Biochemist: What is the target, and what does the starting design look like?

Structural biologist: The target is a plasmid stabilization protein from Opitutae, possibly a single domain of it, and the design is a helical minibinder of 85 residues. Every structure and binding effect we discuss is predicted by computation, not measured.

Biochemist: For the target I have this sequence: MGFEVILSAQAGRDLESIVRFLAQRNPAAAERLGNALIDDALSLADFPHRGGLLRERPGFRRIVHRPWFVILYRVDETRALVEIVRFWDARQDPAALAGLSLVQE

And for the starting binder, this one: MSYEEELENAIKALKEVEKNIDKIKSKEEKVNLLGMDLNILGFLLQEGERKSKLSKREKELIKEGEKLYRRMDKVYIKEVKKLKQ

Predicted complex (target, then binder):
């Protein structure tokens, strides 16, 4: 039983923007980082609940790809879908971490 | 480009930012440049954690890179706080 992972249009643009921004300094590392972010997002097909639930956004979850990239997503159990909603470079937008507090389990 | 060369380049880039940071007038530009180089170096250091074999030179660069990362991350945090004031 597996979930399908889809990227929202905004998540696709986020990823492009992150990679393009870092490529100004180091194109090869930026490309590998972009691929690593995609791989992390795709891994949610097998482990859809590994990201913690957010307090401020009911039903949404996040994982952190070290060092400072956030993947925001939600799980539709009925359709067996994981929708990637956003990628954030938390260093470039520290306010992105605001409102991403986890629900204590 | 080899992992060793990438580490050397990322370390050199961040050290150059450290050397010239007072010449950057825009607080936003400082934060952006520091953030980019910290993200790149941090990613490369994390890649190193996954490698099964590291040369002696690569181990030396990782130690140097980790020290530089910690030092410059403190600078980055200070610059972010200035930007919010």

How do they sit together?

Structural biologist: The binder's second helix makes most of the contact. Its Met36 lies against target Phe21, Leu22 and Arg25, its Phe43 against target Arg32 and Leu33, and its Asn39 hydrogen-bonds to target Asp89 and Arg91. Acidic binder residues form salt bridges with target arginines: Asp37 with Arg25, Glu6 and Glu47 with Arg32, and Asp73 with Arg91. From the third helix, Tyr69 and Tyr76 also reach that Arg91.

Biochemist: What happens when binder aspartate 37 goes to asparagine?

Structural biologist: Predicted affinity increases. The salt bridge with target Arg25 disappears, and Asn37 only grazes that residue. Elsewhere, binder Glu6 gains a hydrogen bond to target Asn26, and binder Ala13 and Phe43 settle against target Arg25 and Ala29, while binder Asn32 and Leu33 lose some packing. A small shift in seating may outweigh the lost charge pair. This mutant becomes the baseline, on which further substitutions are made.

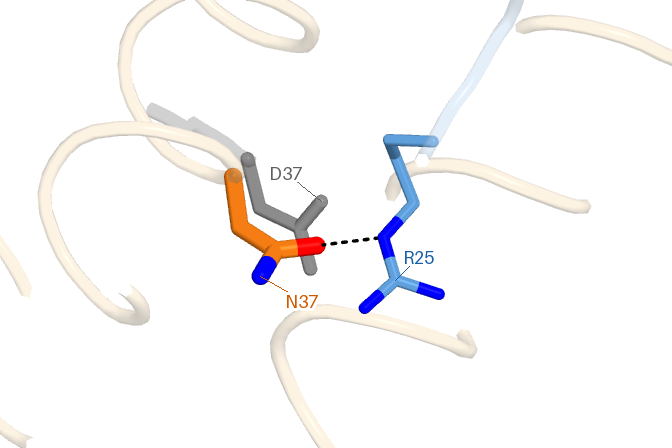
Aspartate 37 to asparagine beside target Arg25, with the old side chain gray, the new one orange and the target's residues blue. The close-ups each come from a single predicted structure, whose polar contacts are dashed; some don't hold up in repeat predictions, and the text doesn't count them.

Biochemist: And aspartate 73 to serine?

Structural biologist: Predicted affinity decreases sharply. Asp73, in the third helix, pairs with target Arg91, and the mutant has no reliably modelled binding position. Serine is short and uncharged, so it probably cannot hold the arginine.

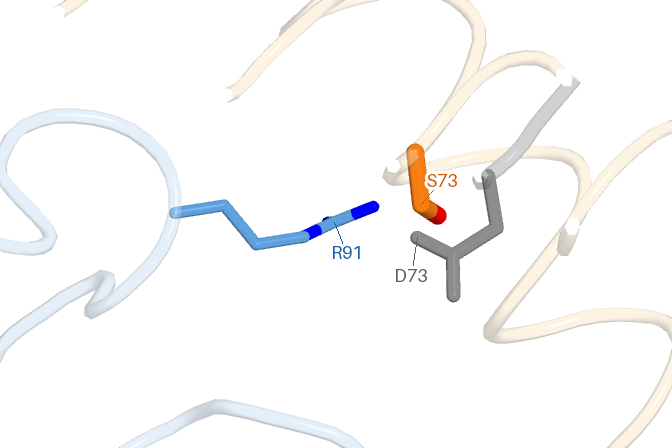
Aspartate 73 to serine, shown with target Arg91.

Biochemist: How about asparagine 32 to aspartate?

Structural biologist: That decreases predicted affinity. Either residue only brushes target Phe21 and Gln92, though the mutant loses the packing of binder Asn39 on target Phe69. The local contacts don't explain the drop, and the baseline stays.

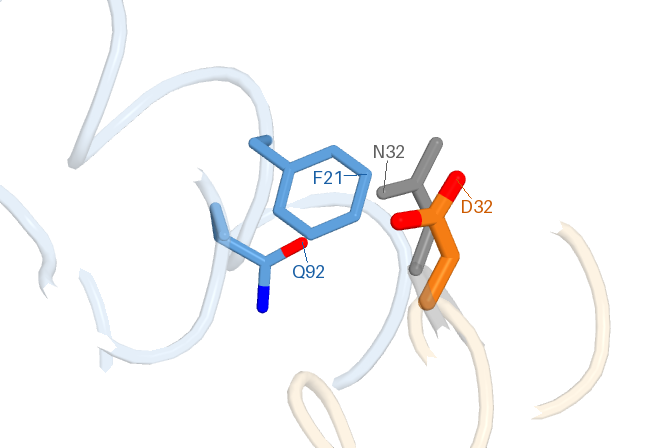
Asparagine 32 to aspartate near target Phe21 and Gln92.

Biochemist: What does phenylalanine 43 to methionine do?

Structural biologist: It brings a large decrease in predicted affinity. The baseline's ring rests on target Ala29, Arg32 and Leu33, whereas the methionine mutant cannot be placed with confidence. Both side chains are hydrophobic, which suggests that this patch needs the broad, rigid shape of the ring.

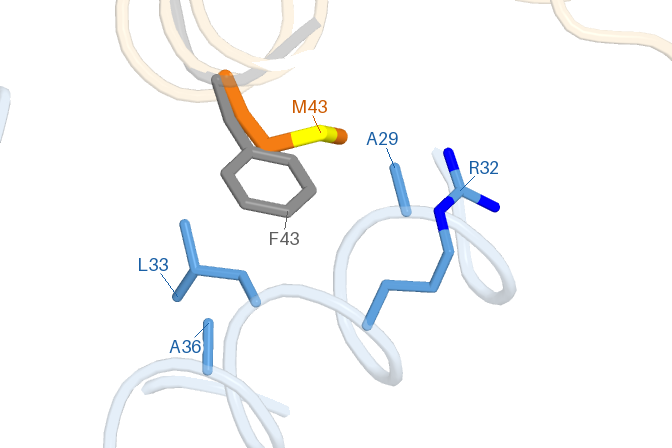
Phenylalanine 43 to methionine, overlaid on the baseline's pose, with target Ala29, Arg32, Leu33 and Ala36.

Biochemist: And glycine 35 to serine?

Structural biologist: Predicted affinity is essentially unchanged. Glycine hardly reaches target Arg91 and Gln92, while serine packs against Arg91. Binder Met36 picks up target Gln24, and binder Asn39 trades packing on target Phe69 and Arg91 for a hydrogen bond to Trp68. Gains and losses seem to cancel, and the baseline keeps its glycine.

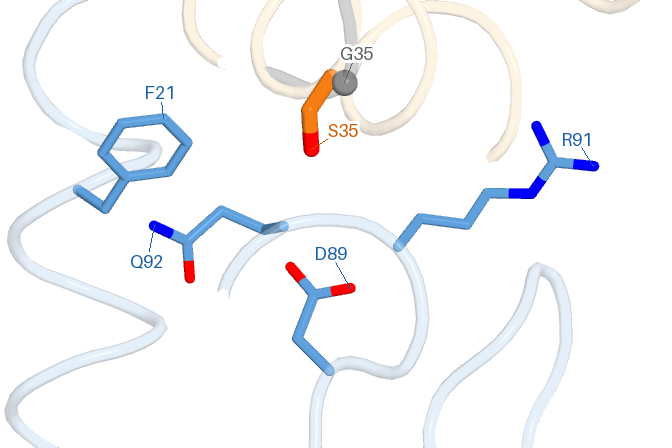
Glycine 35 to serine among target Phe21, Asp89, Arg91 and Gln92.

Biochemist: In the first helix, what about glutamate 6 to aspartate?

Structural biologist: Predicted affinity decreases steeply. Glu6 reaches both Asn26 and Arg32 of the target; aspartate, one carbon shorter, keeps only the salt bridge with Arg32. Binder Ala13 and Val80 also come away from target Arg25 and Pro94, and binder Phe43 shifts from target Ala29 to Ala36. Reach appears to matter here as well as charge.

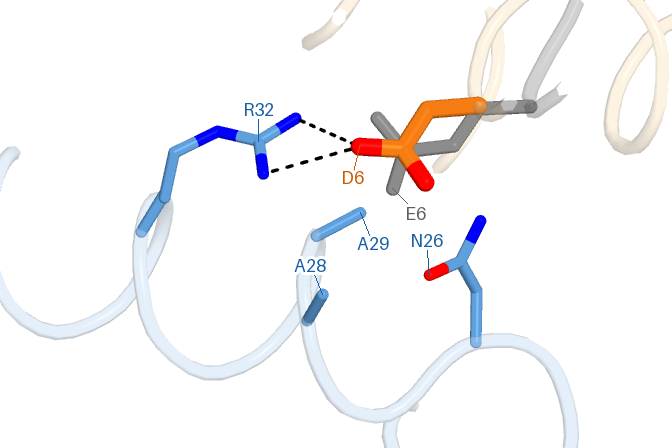
Glutamate 6 to aspartate, with target Asn26, Ala28, Ala29 and Arg32.

Biochemist: Suppose we combine methionine 36 to tryptophan, asparagine 37 to glutamate and glutamine 46 to tryptophan?

Structural biologist: Together they decrease predicted affinity, despite touching more of the target. Trp36 adds target Gln24 to the methionine's contacts, Glu37 forms a salt bridge with target Arg25, and Trp46 extends beyond target Arg66 to Ala36 and His65. Binder Phe43 also reaches that histidine, but binder Ala13 leaves target Arg25. The extra bulk may disturb the fit, though no single substitution can be blamed.

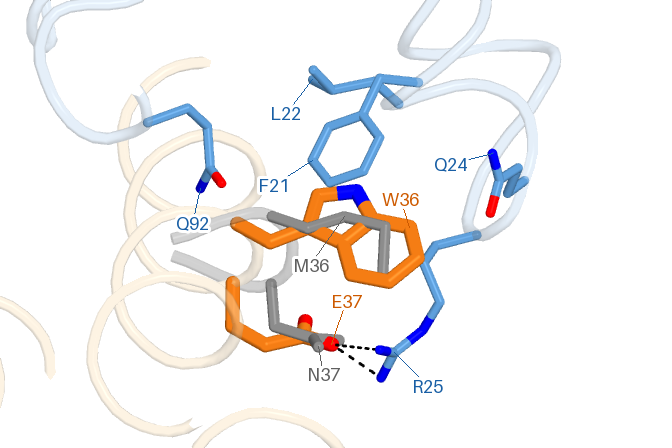
Methionine 36 to tryptophan and asparagine 37 to glutamate, near target Phe21, Leu22, Gln24 and Arg25.

Biochemist: What comes of tyrosine 69 to tryptophan?

Structural biologist: A large decrease in predicted affinity, with no dependable model of the complex. Binder Tyr69 hydrogen-bonds to target Arg91 in the baseline. Tryptophan lacks the hydroxyl and is bulkier, and either difference could be responsible.

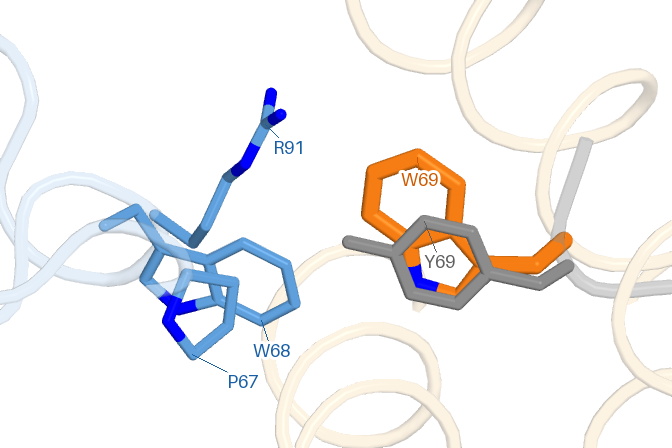
Tyrosine 69 to tryptophan, with target Pro67, Trp68 and Arg91.

Biochemist: And glutamate 47 to tyrosine?

Structural biologist: Predicted affinity decreases greatly here too. Glu47 forms a salt bridge with target Arg32, and with tyrosine the binder's placement becomes uncertain. An aromatic ring can stack on an arginine, but apparently that is no substitute for the carboxylate.

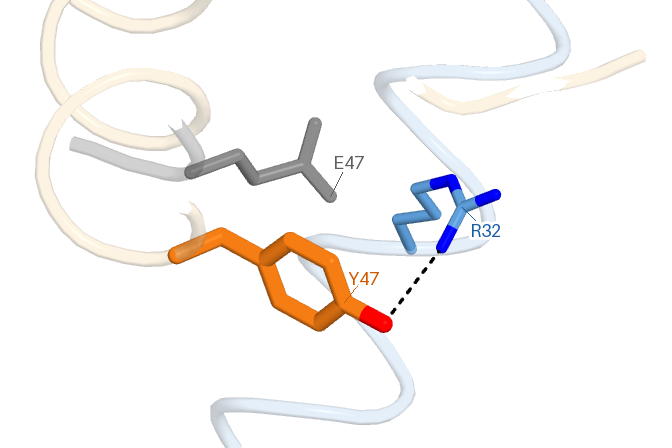
Glutamate 47 to tyrosine beside target Arg32.

Biochemist: How does asparagine 37 to tyrosine fare?

Structural biologist: Its predicted affinity decreases by a wide margin, and no convincing binding arrangement emerges. Asn37 has only a glancing contact with target Arg25, so there is little to lose directly. Perhaps the large ring crowds that arginine.

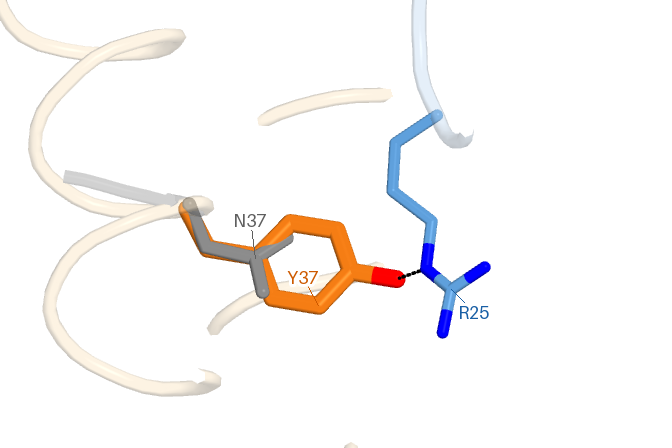
Asparagine 37 to tyrosine beside target Arg25.

Biochemist: What about glutamate 47 to glutamine?

Structural biologist: Again the decrease in predicted affinity is large, and the complex is not confidently modelled. Glutamine has nearly the same size and shape as glutamate but cannot form the salt bridge with target Arg32. That points to the negative charge itself as the requirement.

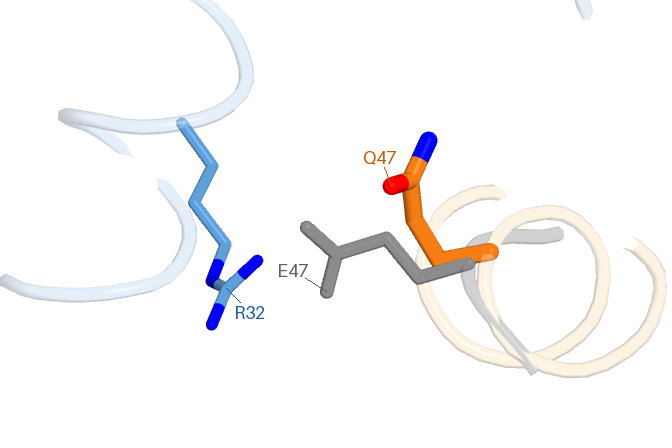
Glutamate 47 to glutamine, shown with target Arg32.

Biochemist: Take asparagine 37 to glutamine, leucine 38 to aspartate and asparagine 39 to leucine together.

Structural biologist: Predicted affinity decreases heavily. In the baseline, Asn37 skims target Arg25, Leu38 packs against target Arg91, and Asn39 sits among target Leu22, Phe69 and Arg91 with a hydrogen bond to Asp89. The mutant finds no trustworthy position. Swapping polar and hydrophobic character at 38 and 39 may mismatch this surface, but the three effects cannot be separated.

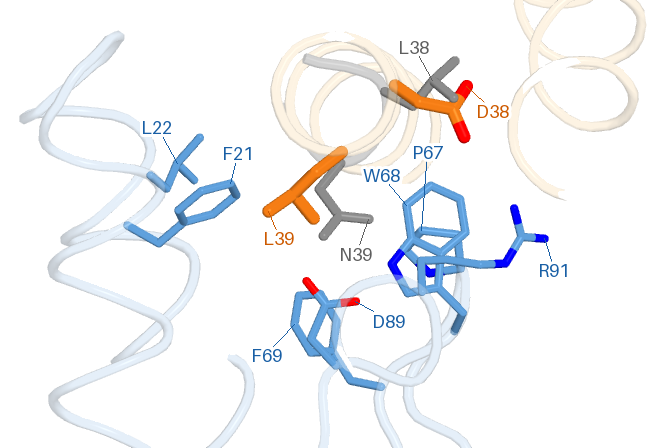
Asparagine 39 to leucine and leucine 38 to aspartate, with target residues including Leu22, Phe69, Asp89 and Arg91.

Biochemist: How about tyrosine 76 to tryptophan?

Structural biologist: Predicted affinity increases substantially. Tyr76 packs on target Arg91 and hydrogen-bonds to its backbone. Tryptophan gives up that bond but spreads across target Trp68, Arg91 and Pro94. Aromatic rings pack well against proline and arginine, so the wider surface probably explains the gain, even though binder Ile40 loses touch with target Leu22. This is the new baseline.

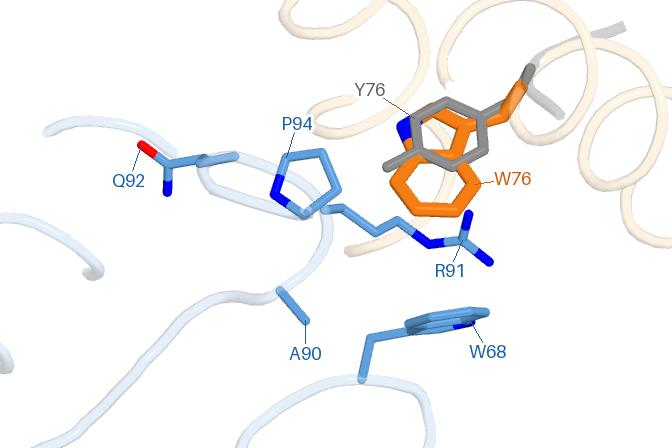
Tyrosine 76 to tryptophan among target Trp68, Ala90, Arg91, Gln92 and Pro94.

Biochemist: What if we combine glycine 35 to arginine, asparagine 39 to glycine and glutamine 46 to isoleucine?

Structural biologist: That set increases predicted affinity. Arg35 stretches along target Phe21, Arg91 and Gln92 and forms a salt bridge with Asp89, the residue Asn39 was hydrogen-bonding to. Gly39 makes only faint contact with target Leu22 and Trp68, and may leave room for the arginine. Ile46 gives up a hydrogen bond to the backbone of target Arg66 and packs on both Arg66 and Pro67.

Their neighbours adjust too. Binder Met36 moves from target Leu22 to Gln24, binder Leu38 moves from target Arg91 to Trp68, and binder Ile40 regains target Leu22. Binder Tyr69 loses its hydrogen bond to target Arg91, so that bond seems dispensable in this setting. The credit belongs to the three substitutions jointly, and all enter the baseline.

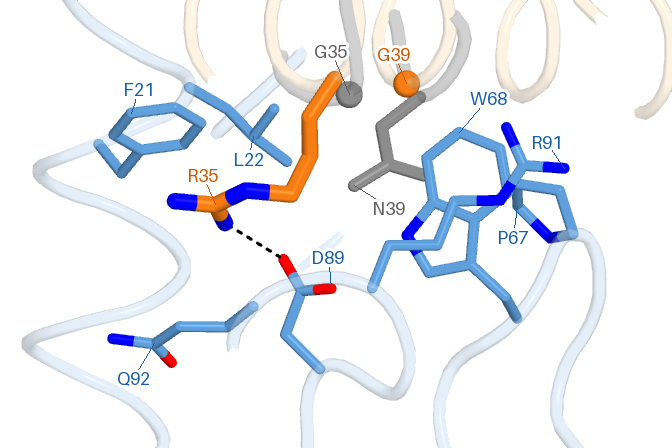
Asparagine 39 to glycine and glycine 35 to arginine, with target residues including Phe21, Trp68, Asp89 and Arg91.

Biochemist: And lysine 84 to glutamine?

Structural biologist: Predicted affinity stays about level. Lys84, near the binder's end, has no lasting contact with the target, and glutamine merely brushes target Pro94 and Ala95. The position looks peripheral, and the baseline retains lysine.

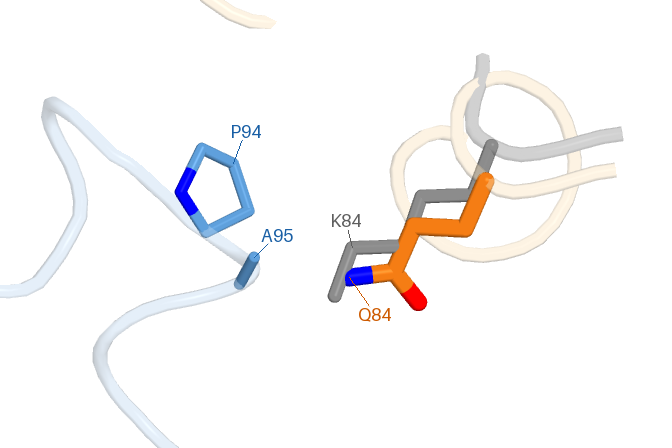
Lysine 84 to glutamine near target Pro94 and Ala95.

Biochemist: What about asparagine 37 to aspartate, with arginine 70 to lysine and lysine 78 to arginine?

Structural biologist: There is no appreciable change in predicted affinity, so the baseline stands. Asp37 restores the salt bridge with target Arg25, while binder positions 70 and 78 have no stable target contact before or after. Asparagine's earlier advantage may depend on its surroundings, or the other substitutions may mask it. Either way, the bridge brings no evident gain.

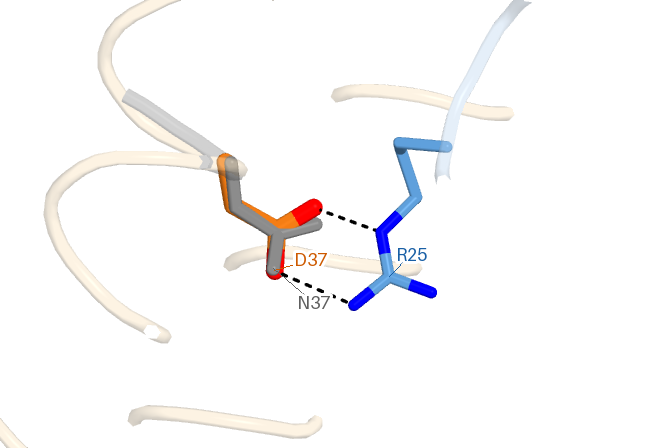
Asparagine 37 to aspartate beside target Arg25.

Biochemist: And isoleucine 40 to methionine, phenylalanine 43 to isoleucine and tyrosine 69 to arginine?

Structural biologist: Predicted affinity decreases a great deal. Met40 keeps the contacts with target Leu22, Arg25 and Asn26 and adds Ala29. Ile43 holds target Leu33 and gains Phe69, but loses Ala29 and Arg32. Binder Arg69 lacks even the tyrosine's light touch on target Pro67 and Trp68. Binder Arg35 and Leu38 also lose packing on target Asp89 and Trp68, respectively. Removing the ring at 43 is a plausible cause, given the methionine mutant there, but this combination doesn't isolate it.

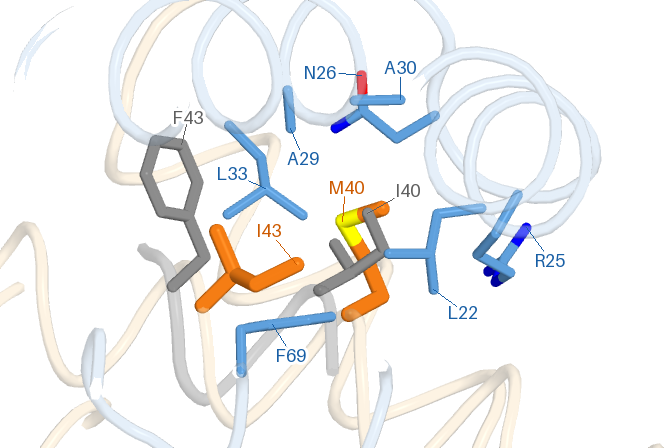
Isoleucine 40 to methionine and phenylalanine 43 to isoleucine, with target residues including Leu22, Arg25, Ala29 and Leu33.

Biochemist: What does glutamate 47 to lysine give?

Structural biologist: A severe decrease in predicted affinity, and no credible docked structure. Lysine removes the salt bridge with target Arg32 and would put a positive charge beside it. As with tyrosine and glutamine, the missing carboxylate is the likely problem.

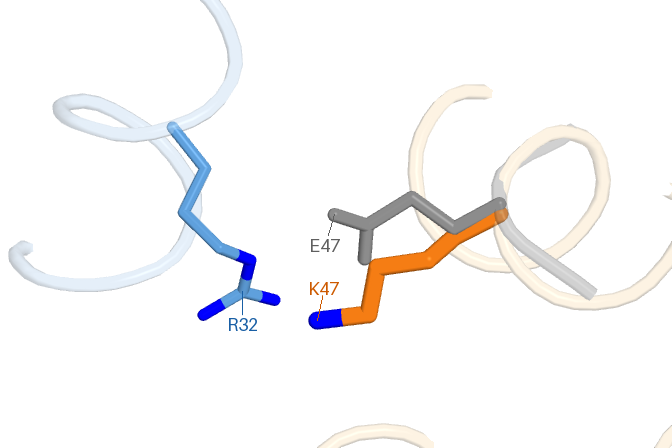
Glutamate 47 to lysine, overlaid on the baseline's pose, with target Arg32.

Biochemist: Which design comes out best, then?

Structural biologist: The current baseline, which carries glycine 35 to arginine, aspartate 37 to asparagine, asparagine 39 to glycine, glutamine 46 to isoleucine and tyrosine 76 to tryptophan. Its predicted affinity is far above the starting design's, and its interface is modelled with confidence. Its sequence is: MSYEEELENAIKALKEVEKNIDKIKSKEEKVNLLRMNLGILGFLLIEGERKSKLSKREKELIKEGEKLYRRMDKVWIKEVKKLKQ

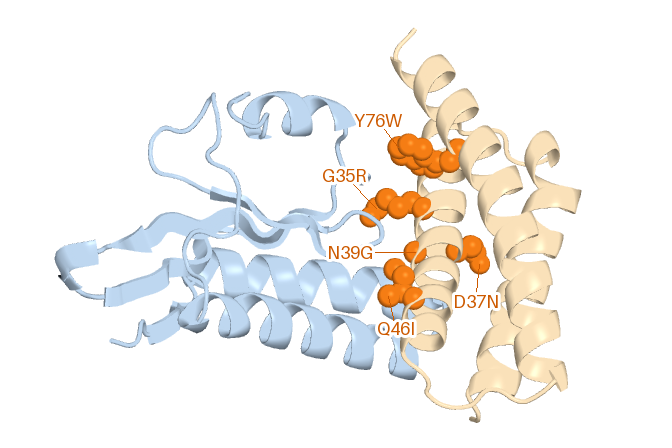
The whole final complex, with the target pale blue, the binder pale orange and the side chains that differ from the start as orange spheres.

Biochemist: So what does this target want from a binder?

Structural biologist: The predictions favor acidic side chains at particular target arginines: binder Glu47 and Glu6 at Arg32, with Glu6 long enough to reach Asn26 too, and binder Asp73 at Arg91. Binder Glu49 also pairs with target Arg66 in the final model, though its contribution is untested. Target Arg25 appears to need no charge partner, and is covered by binder Ala13, Met36 and Ile40.

They also favor aromatic rings in two places: binder Phe43 on target Ala29, Arg32 and Leu33, and binder Trp76 on target Arg91 and Pro94. Binder Arg35, reaching target Asp89, is favored as part of a set with Gly39 and Ile46.

They argue against removing the negative charge at binder position 47 or 73, shortening Glu6, adding a charge at 32, giving up the ring at 43, or placing tyrosine at 37 or tryptophan at 69. Extra bulk or another salt bridge is predicted to help only where it suits the particular spot.